# Exploring a minibinder against ribonuclease H

A tyrosine sits on a helix near the C-terminus of ribonuclease H, with a leucine one turn before it and a methionine one turn after. Our 63-residue minibinder lays two helices against this patch and its surroundings.

Target: MDKVIIATDGGVRGNQSEKNFGAYAAILHYKGHKRYISMSFSNTTNNIMELKGVIEGLKAMKRYDLPVEILSDSAYVVNAINKNWLNSWAKNGWIKSDGKQVKNMELWIELLELIKCFDDLTVTKVKGHSGHLLNEEVDQLVNDEMDKYLKANYEYYMEDE

Starting binder: MKSPKQKIFKILFDIYQFLKKEFHKSDDPEEKKILRKMIRELREALSDILLNVLKKAKKLKAF

Predicted structure:
């Protein structure tokens, strides 16, 4: 059975400012066909963008019986799934081992619900410059989305009278 | 009339777009290394200019 590969990425700009902006992207590849998903946001985090990329990639799936492999360079997302932290958090009421509430709980709940829908889902950690063509392409898509945000918002606020 | 910040942003953004095109065209690893560094620095500068504009716009709304 052919596998769906979902390459995901997220990022932010504005490290030296109280404010920032960012984007997520996902590319779904199945039988030579690609589907592209991207969106930008004001005032977010790298972790939220990485997590939303995976969530929105899975939400774009129309079938749950195909094997799915998610590619992510995010230790935040990959460890939560592959080290079973996500299930442990759900079992313990979304409280970490140090007694503090899990950050981004609502997004993690959504991800857990999505994961449960798929018969065969794996998450593979990839390095940013691994030579995996889809990972390079999704990185470019995130940056393109942030470039669109940058230009559009600057033109909106700085338009000539 | 455009402010100095508006003029600077447009110039930097045009250079940034040009450098991205040159990066994709280049087959020279050393040239790509230099272009990547310049692209990264321009992204930071452009982002800082935008975020400063957005911060000032919110302060004006507070009045």
């Amino acid at each position: 059975m052919d596998k769906v590969i979902i390459a995901t990425d997220g990022g932010v700009r504005g490290n030296q400012s109280e404010k920032n902006f960012g984007a997520y992207a996902a590319i779904l590849h199945y039988k030579g066909h690609k589907r592209y998903i991207s969106m930008s946001f004001s005032n977010t985090t790298n972790n939220i963008m990485e997590l939303k990329g995976v969530i929105e990639g899975l939400k774009a799936m129309k079938r749950y019986d195909l094997p799915v492999e998610i590619l992510s360079d995010s230790a935040y997302v990959v460890n939560a799934i592959n080290k079973n932290w996500l299930n442990s958090w759900a079992k313990n009421g979304w409280i970490k081992s140090d007694g503090k509430q899990v950050k981004n709980m609502e997004l993690w709940i959504e991800l857990l619900e999505l994961i449960k829908c798929f018969d065969d889902l794996t998450v593979t950690k990839v390095k940013g410059h691994s030579g995996h063509l889809l990972n390079e392409e999704v990185d470019q898509l995130v940056n393109d989305e942030m470039d669109k945000y940058l230009k559009a918002n600057y033109e909106y606020y700085m338009e000539d009278e | 009339m455009k402010s100095p910040k508006q003029k600077i942003f447009k110039i930097l953004f045009d250079i940034y777009q040009f450098l991205k095109k040159e990066f994709h065209k280049s087959d020279d690893p050393e040239e790509k290394k230099i272009l990547r560094k310049m692209i990264r620095e321009l992204r930071e500068a452009l982002s800082d200019i935008l975020l400063n504009v957005l911060k000032k716009a919110k302060k004006l709304k507070a009045f």

That tyrosine is the target's Y154. Each mutant below makes one replacement in the parent sequence, meaning the best binder so far, and is compared with it. All structures and effects come from computation, not from experiment.

## L to A at position 50

Q: What does L to A at position 50 do to predicted binding?

A: It weakens it sharply. On the binder's second helix, L50 nestles among target F21, Y149, L150, N153 and Y154. Alanine only grazes L150 and Y154, probably leaving this largely hydrophobic pocket underfilled. The parent keeps leucine.

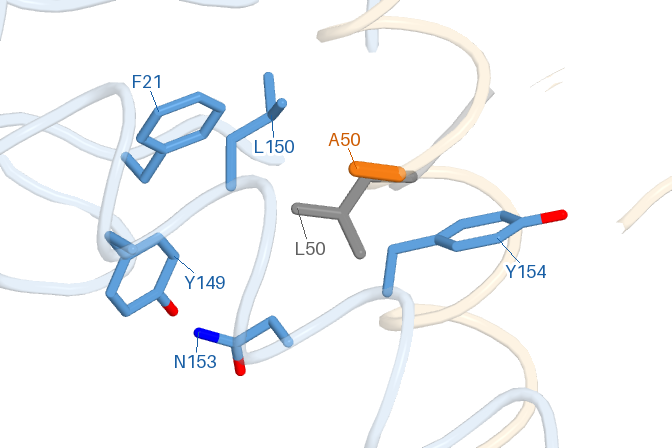
L to A at binder position 50, with the old side chain gray, the new one orange, and target F21, Y149, L150, N153 and Y154 blue. Here and below, any dashes link polar atoms that lie close in one sampled model; some don't hold up in repeat predictions, and the text doesn't count them.

## R to S at position 43

Q: Quick sanity check on R to S at position 43: gain, loss, or wash?

A: A predicted loss, so arginine stays. Also on the second helix, R43 rests against target R13 and N143, while serine hardly reaches R13. Binder Q6 also loses a backbone hydrogen bond to target Y154. Arginine's packing apparently outweighs the cost of neighboring another positive charge.

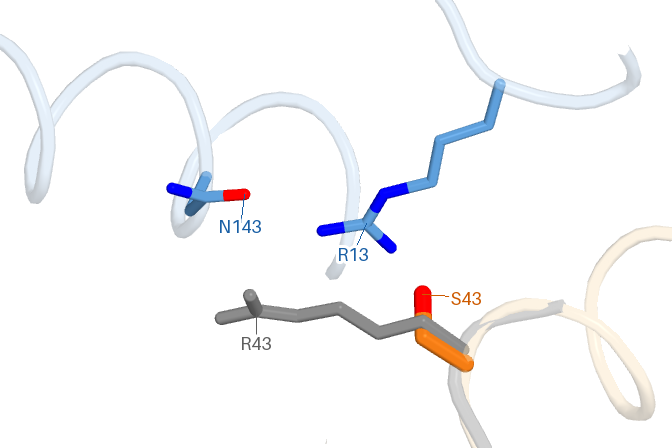
R to S at position 43, beside target R13 and N143.

## K to Q at position 55

Q: Claim: the mutant with K to Q at position 55 binds about as well as its parent. True or false?

A: True, as modelled. Late in the second helix, lysine brushes target E18 and glutamine brushes target K19. Such glancing contacts seem to matter little, and the parent is unchanged.

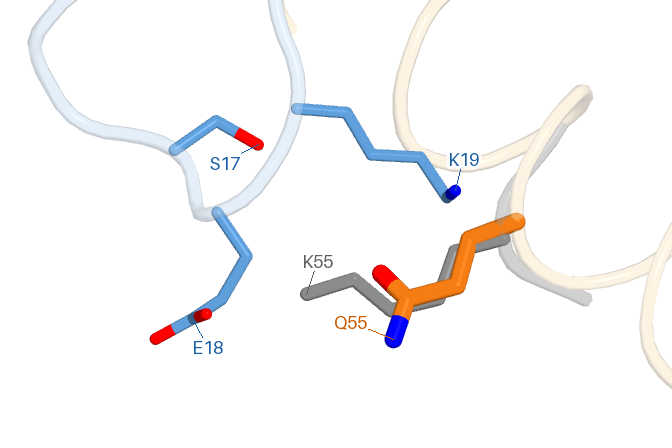
K to Q at position 55, near target S17, E18 and K19.

## H to Y at position 24

Q: Could H to Y at position 24 weaken the interaction?

A: Unlikely; it is predicted to strengthen it. On the first helix, histidine only skims target Q140, whereas tyrosine settles against it. The longer aromatic side chain plausibly closes a gap, although binder Q6 loses its backbone hydrogen bond to target Y154. This mutant becomes the parent sequence.

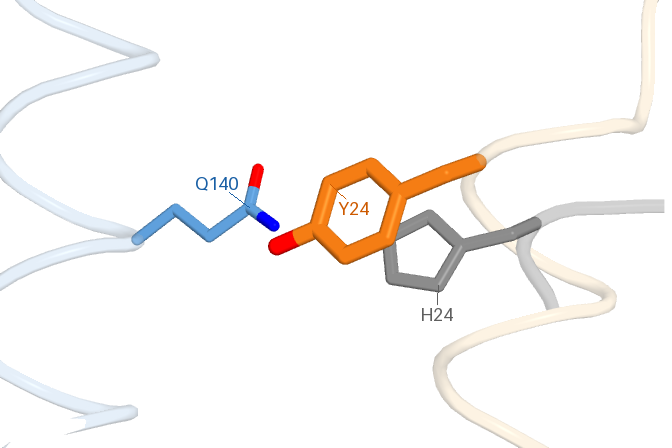
H to Y at position 24, beside target Q140.

## F to M at position 9

Q: What does F to M at position 9 do to binding?

A: Predicted binding falls steeply, so F9 stays. From the first helix, its ring covers target L150, K151 and Y154; methionine instead meets Y154 and M158. Binder F13 picks up target Y154, but binder K5 and I49 lose their contacts with it. A flexible chain seems a poor substitute for the flat ring.

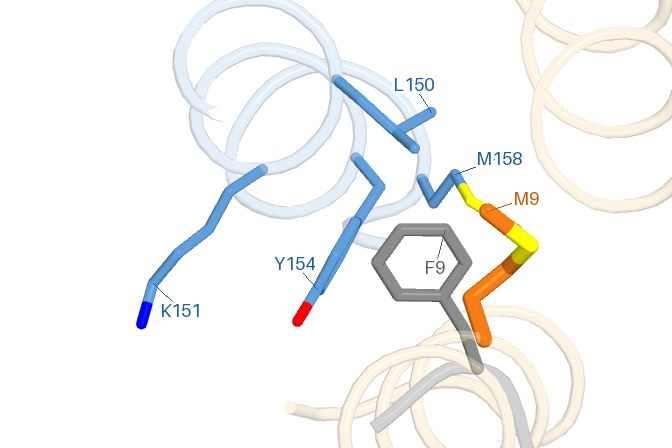
F to M at position 9, with target L150, K151, Y154 and M158.

## S to V at position 47

Q: S to V at position 47: gain, loss, or wash?

A: A computed wash. On the second helix, serine lies against target F21, and valine adds target R13. Binder F13 gains target D147, while binder R43 lets go of target N143, so the changes may cancel. Serine remains.

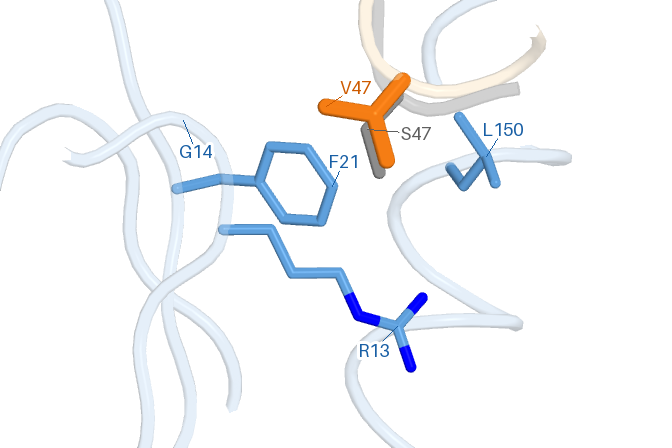
S to V at position 47, with target R13, G14, F21 and L150.

## A to L at position 57

Q: Claim: A to L at position 57 leaves binding about equal. True or false?

A: False; the mutant is expected to bind worse and is dropped. In the loop after the second helix, either residue touches target Y157. With leucine, however, binder L50 loses target F21 and binder V53 loses target Y154. The extra bulk may nudge the helix away.

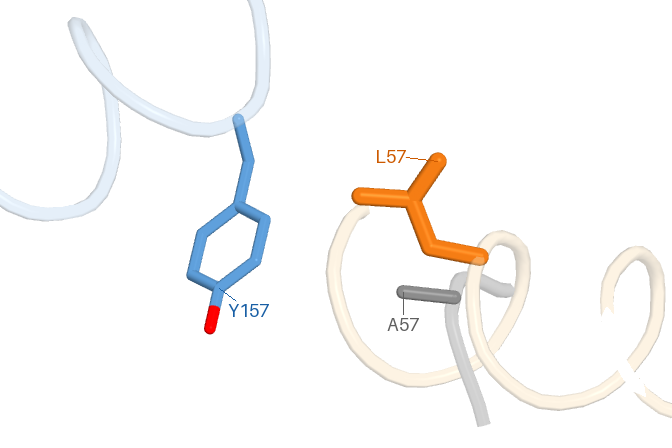
A to L at position 57, beside target Y157.

## D to P at position 48

Q: Could D to P at position 48 weaken the interaction?

A: Yes, the model predicts a large drop. Aspartate has no stable target contact. Proline meets target R13, G14 and F21, but the binder shifts, and its L50 loses target F21 and Y149. Proline lacks the backbone NH that helices rely on, so it probably distorts the second helix. D48 stays.

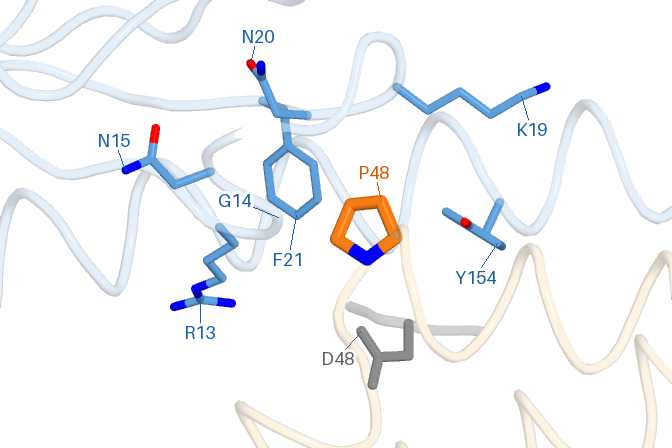
D to P at position 48, with target residues including R13, G14 and F21.

## L to F at position 51

Q: What does L to F at position 51 do to binding?

A: It strengthens predicted binding. From the second helix, leucine contacts target K19, N20 and F21. Phenylalanine keeps these and extends to R13 and G14, though binder S47 loses target F21. A broad ring appears to suit this stretch of strand and loop. F51 joins Y24 in the parent sequence.

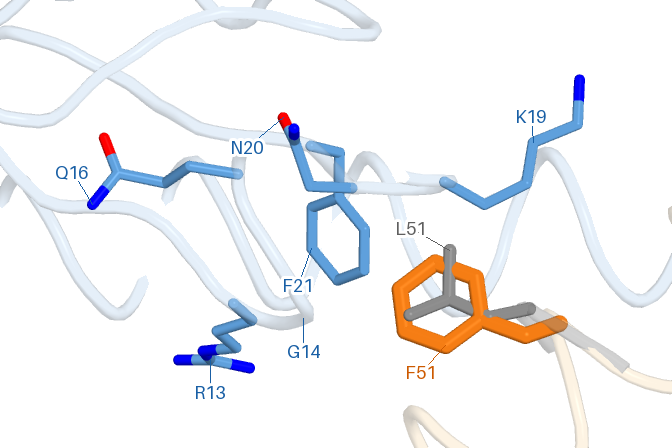
L to F at position 51, with target R13, G14, Q16, K19, N20 and F21.

## Y to Q at position 24

Q: Quick check on Y to Q at position 24: gain, loss, or wash?

A: A loss, by the calculation. Like histidine earlier, glutamine makes only faint contact with target Q140. Tyrosine's large ring seems to offer packing that neither smaller polar residue matches, so Y24 is retained.

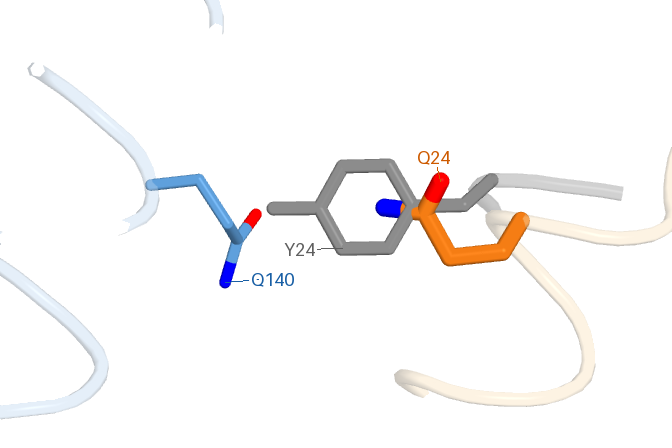
Y to Q at position 24, beside target Q140.

## Q to K at position 6

Q: Claim: Q to K at position 6 gives about the same binding as the parent. True or false?

A: True, in the prediction. Early in the first helix, both residues lean on target M158, presumably through their methylene groups. Contacts elsewhere reshuffle, with binder F51 trading target R13 and G14 for S17, to no net benefit. Glutamine stays.

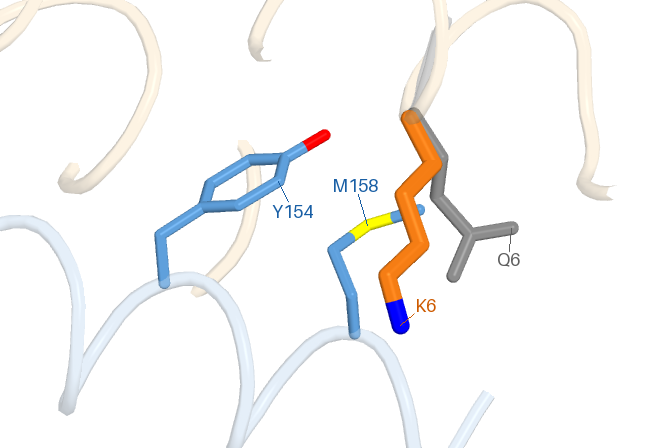
Q to K at position 6, with target Y154 and M158.

## K to I at position 58

Q: Could K to I at position 58 weaken the interaction?

A: Yes, weaker binding is predicted. On the third helix, lysine lies against target K19 despite their like charges; isoleucine finds no lasting partner. The binder repositions, gaining a salt bridge from its R36 to target E136 but losing contacts with target L150 and Y154. Those losses may dominate. The parent keeps K58.

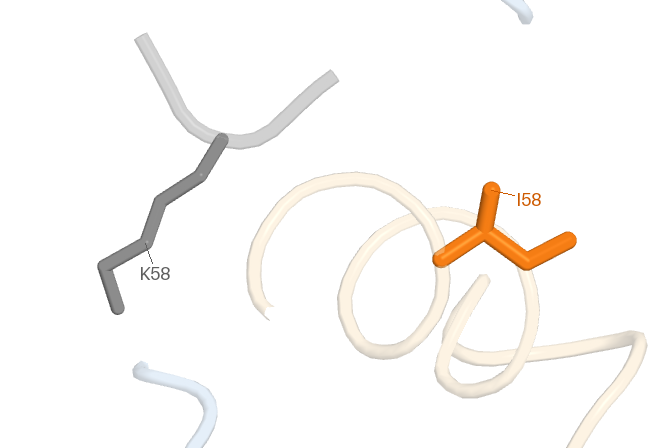
K to I at position 58, with the old binder overlaid on the new pose and no target residue near enough to draw.

## S to V at position 3

Q: What does S to V at position 3 do to binding?

A: It lowers predicted binding, so S3 remains. Just before the first helix, serine grazes target M158, and valine makes no consistent contact. That small difference hardly explains the result. Serine often caps the start of a helix, which may be its job here.

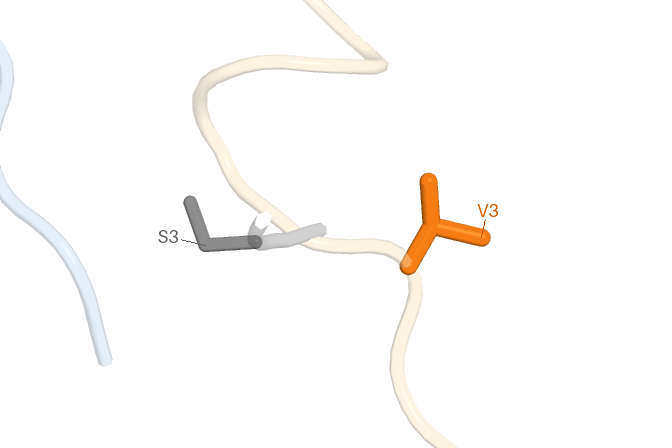
S to V at position 3, with the old binder overlaid on the new pose and no target residue near enough to draw.

## R to K at position 43

Q: R to K at position 43: gain, loss, or wash?

A: A large predicted loss. Lysine hydrogen bonds to target N143 and keeps the like charge near target R13, but lacks arginine's packing on both. The binder moves, and its K5, L46 and I49 lose contacts on the target helix. Together with the serine result, this suggests that arginine's reach and flat guanidinium group matter. R43 stays.

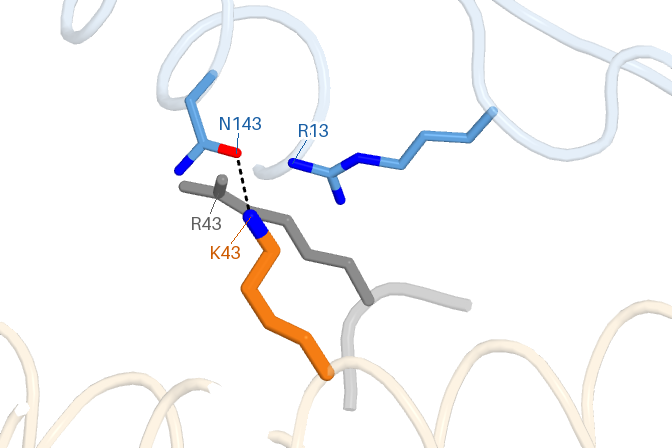
R to K at position 43, beside target R13 and N143.

## K to Q at position 61

Q: Claim: K to Q at position 61 makes little difference to binding. True or false?

A: True; computed binding is about equal. On the third helix, lysine only skims target Y157 and glutamine has no regular contact, so there is probably little to lose. The parent stands.

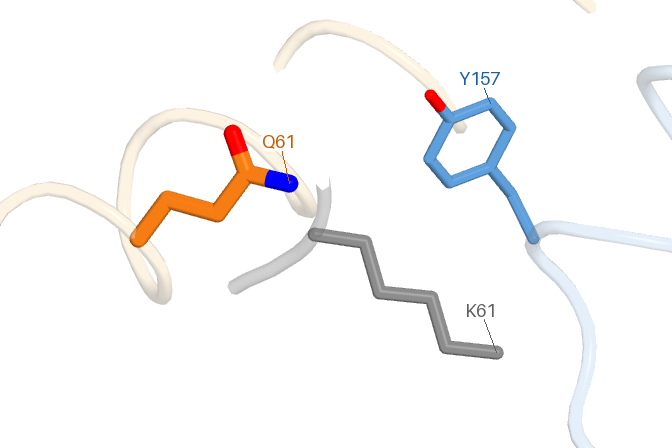
K to Q at position 61, near target Y157, with the old binder overlaid on the new pose.

## K to Y at position 20

Q: Could K to Y at position 20 weaken the interaction?

A: Yes, severely, according to the model. From the first helix, K20 forms salt bridges with target D144 and D147. Neutral tyrosine cannot supply that charge pairing, a likely reason for the drop. The mutant yields no reliable binding arrangement, so its contacts are unknown. Lysine is kept.

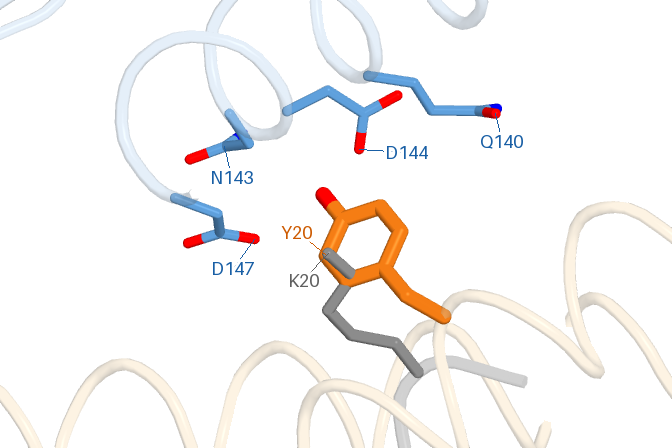
K to Y at position 20, with target Q140, N143, D144 and D147.

## I to M at position 49

Q: What does I to M at position 49 do to binding?

A: It improves predicted binding. Both side chains reach from the second helix to target Y154. With methionine, binder K5 also gains target M158 and binder F9 gains target K151. The unbranched chain may let the first helix settle more closely. M49 enters the parent sequence.

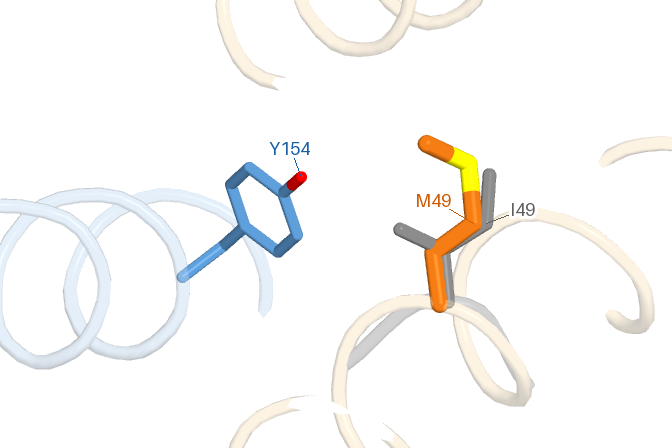
I to M at position 49, beside target Y154.

## A to I at position 45

Q: Sanity check on A to I at position 45: gain, loss, or wash?

A: A predicted wash. Neither residue at this second-helix position holds a contact with the target, so the added hydrophobic bulk presumably has nothing to grip. Alanine stays.

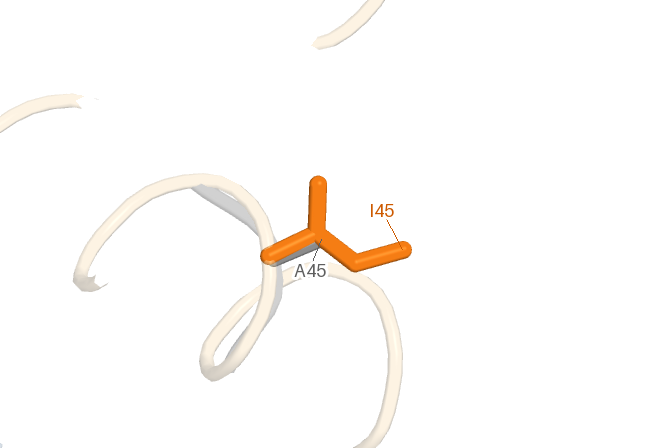
A to I at position 45, with no target residue near enough to draw.

## What this target wants from a binder

The best design combines H to Y at position 24, L to F at position 51 and I to M at position 49. It is predicted to bind far better than the starting binder, with a confidently modelled interface.

Final binder: MKSPKQKIFKILFDIYQFLKKEFYKSDDPEEKKILRKMIRELREALSDMLFNVLKKAKKLKAF

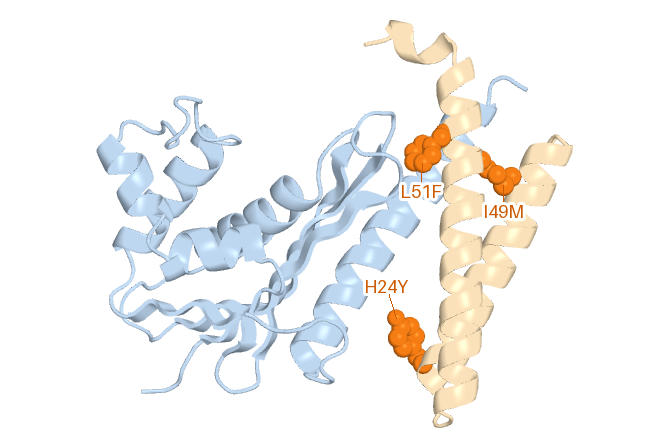
The whole final complex, with the target pale blue, the binder pale orange and the side chains that differ from the start as orange spheres.

The predictions favor a hydrophobic core around target L150 and Y154, built from an aromatic ring at binder position 9, leucine at 50 and methionine at 49. On either side, they favor large rings: the binder's Y24 against target Q140, and its F51 across target R13, G14 and K19 through F21.

Charge and shape count too. The models prefer binder K20 opposite target D144 and D147, where binder Y16 also hydrogen bonds to D147, and arginine specifically at position 43. The replacements tried at binder positions 6, 45, 47, 55 and 61 make little predicted difference.

The predictions argue against shrinking the binder's L50, removing its F9 ring or K20 charge, putting proline in its second helix, adding bulk at position 57, or swapping S3 or K58 for branched hydrophobic residues.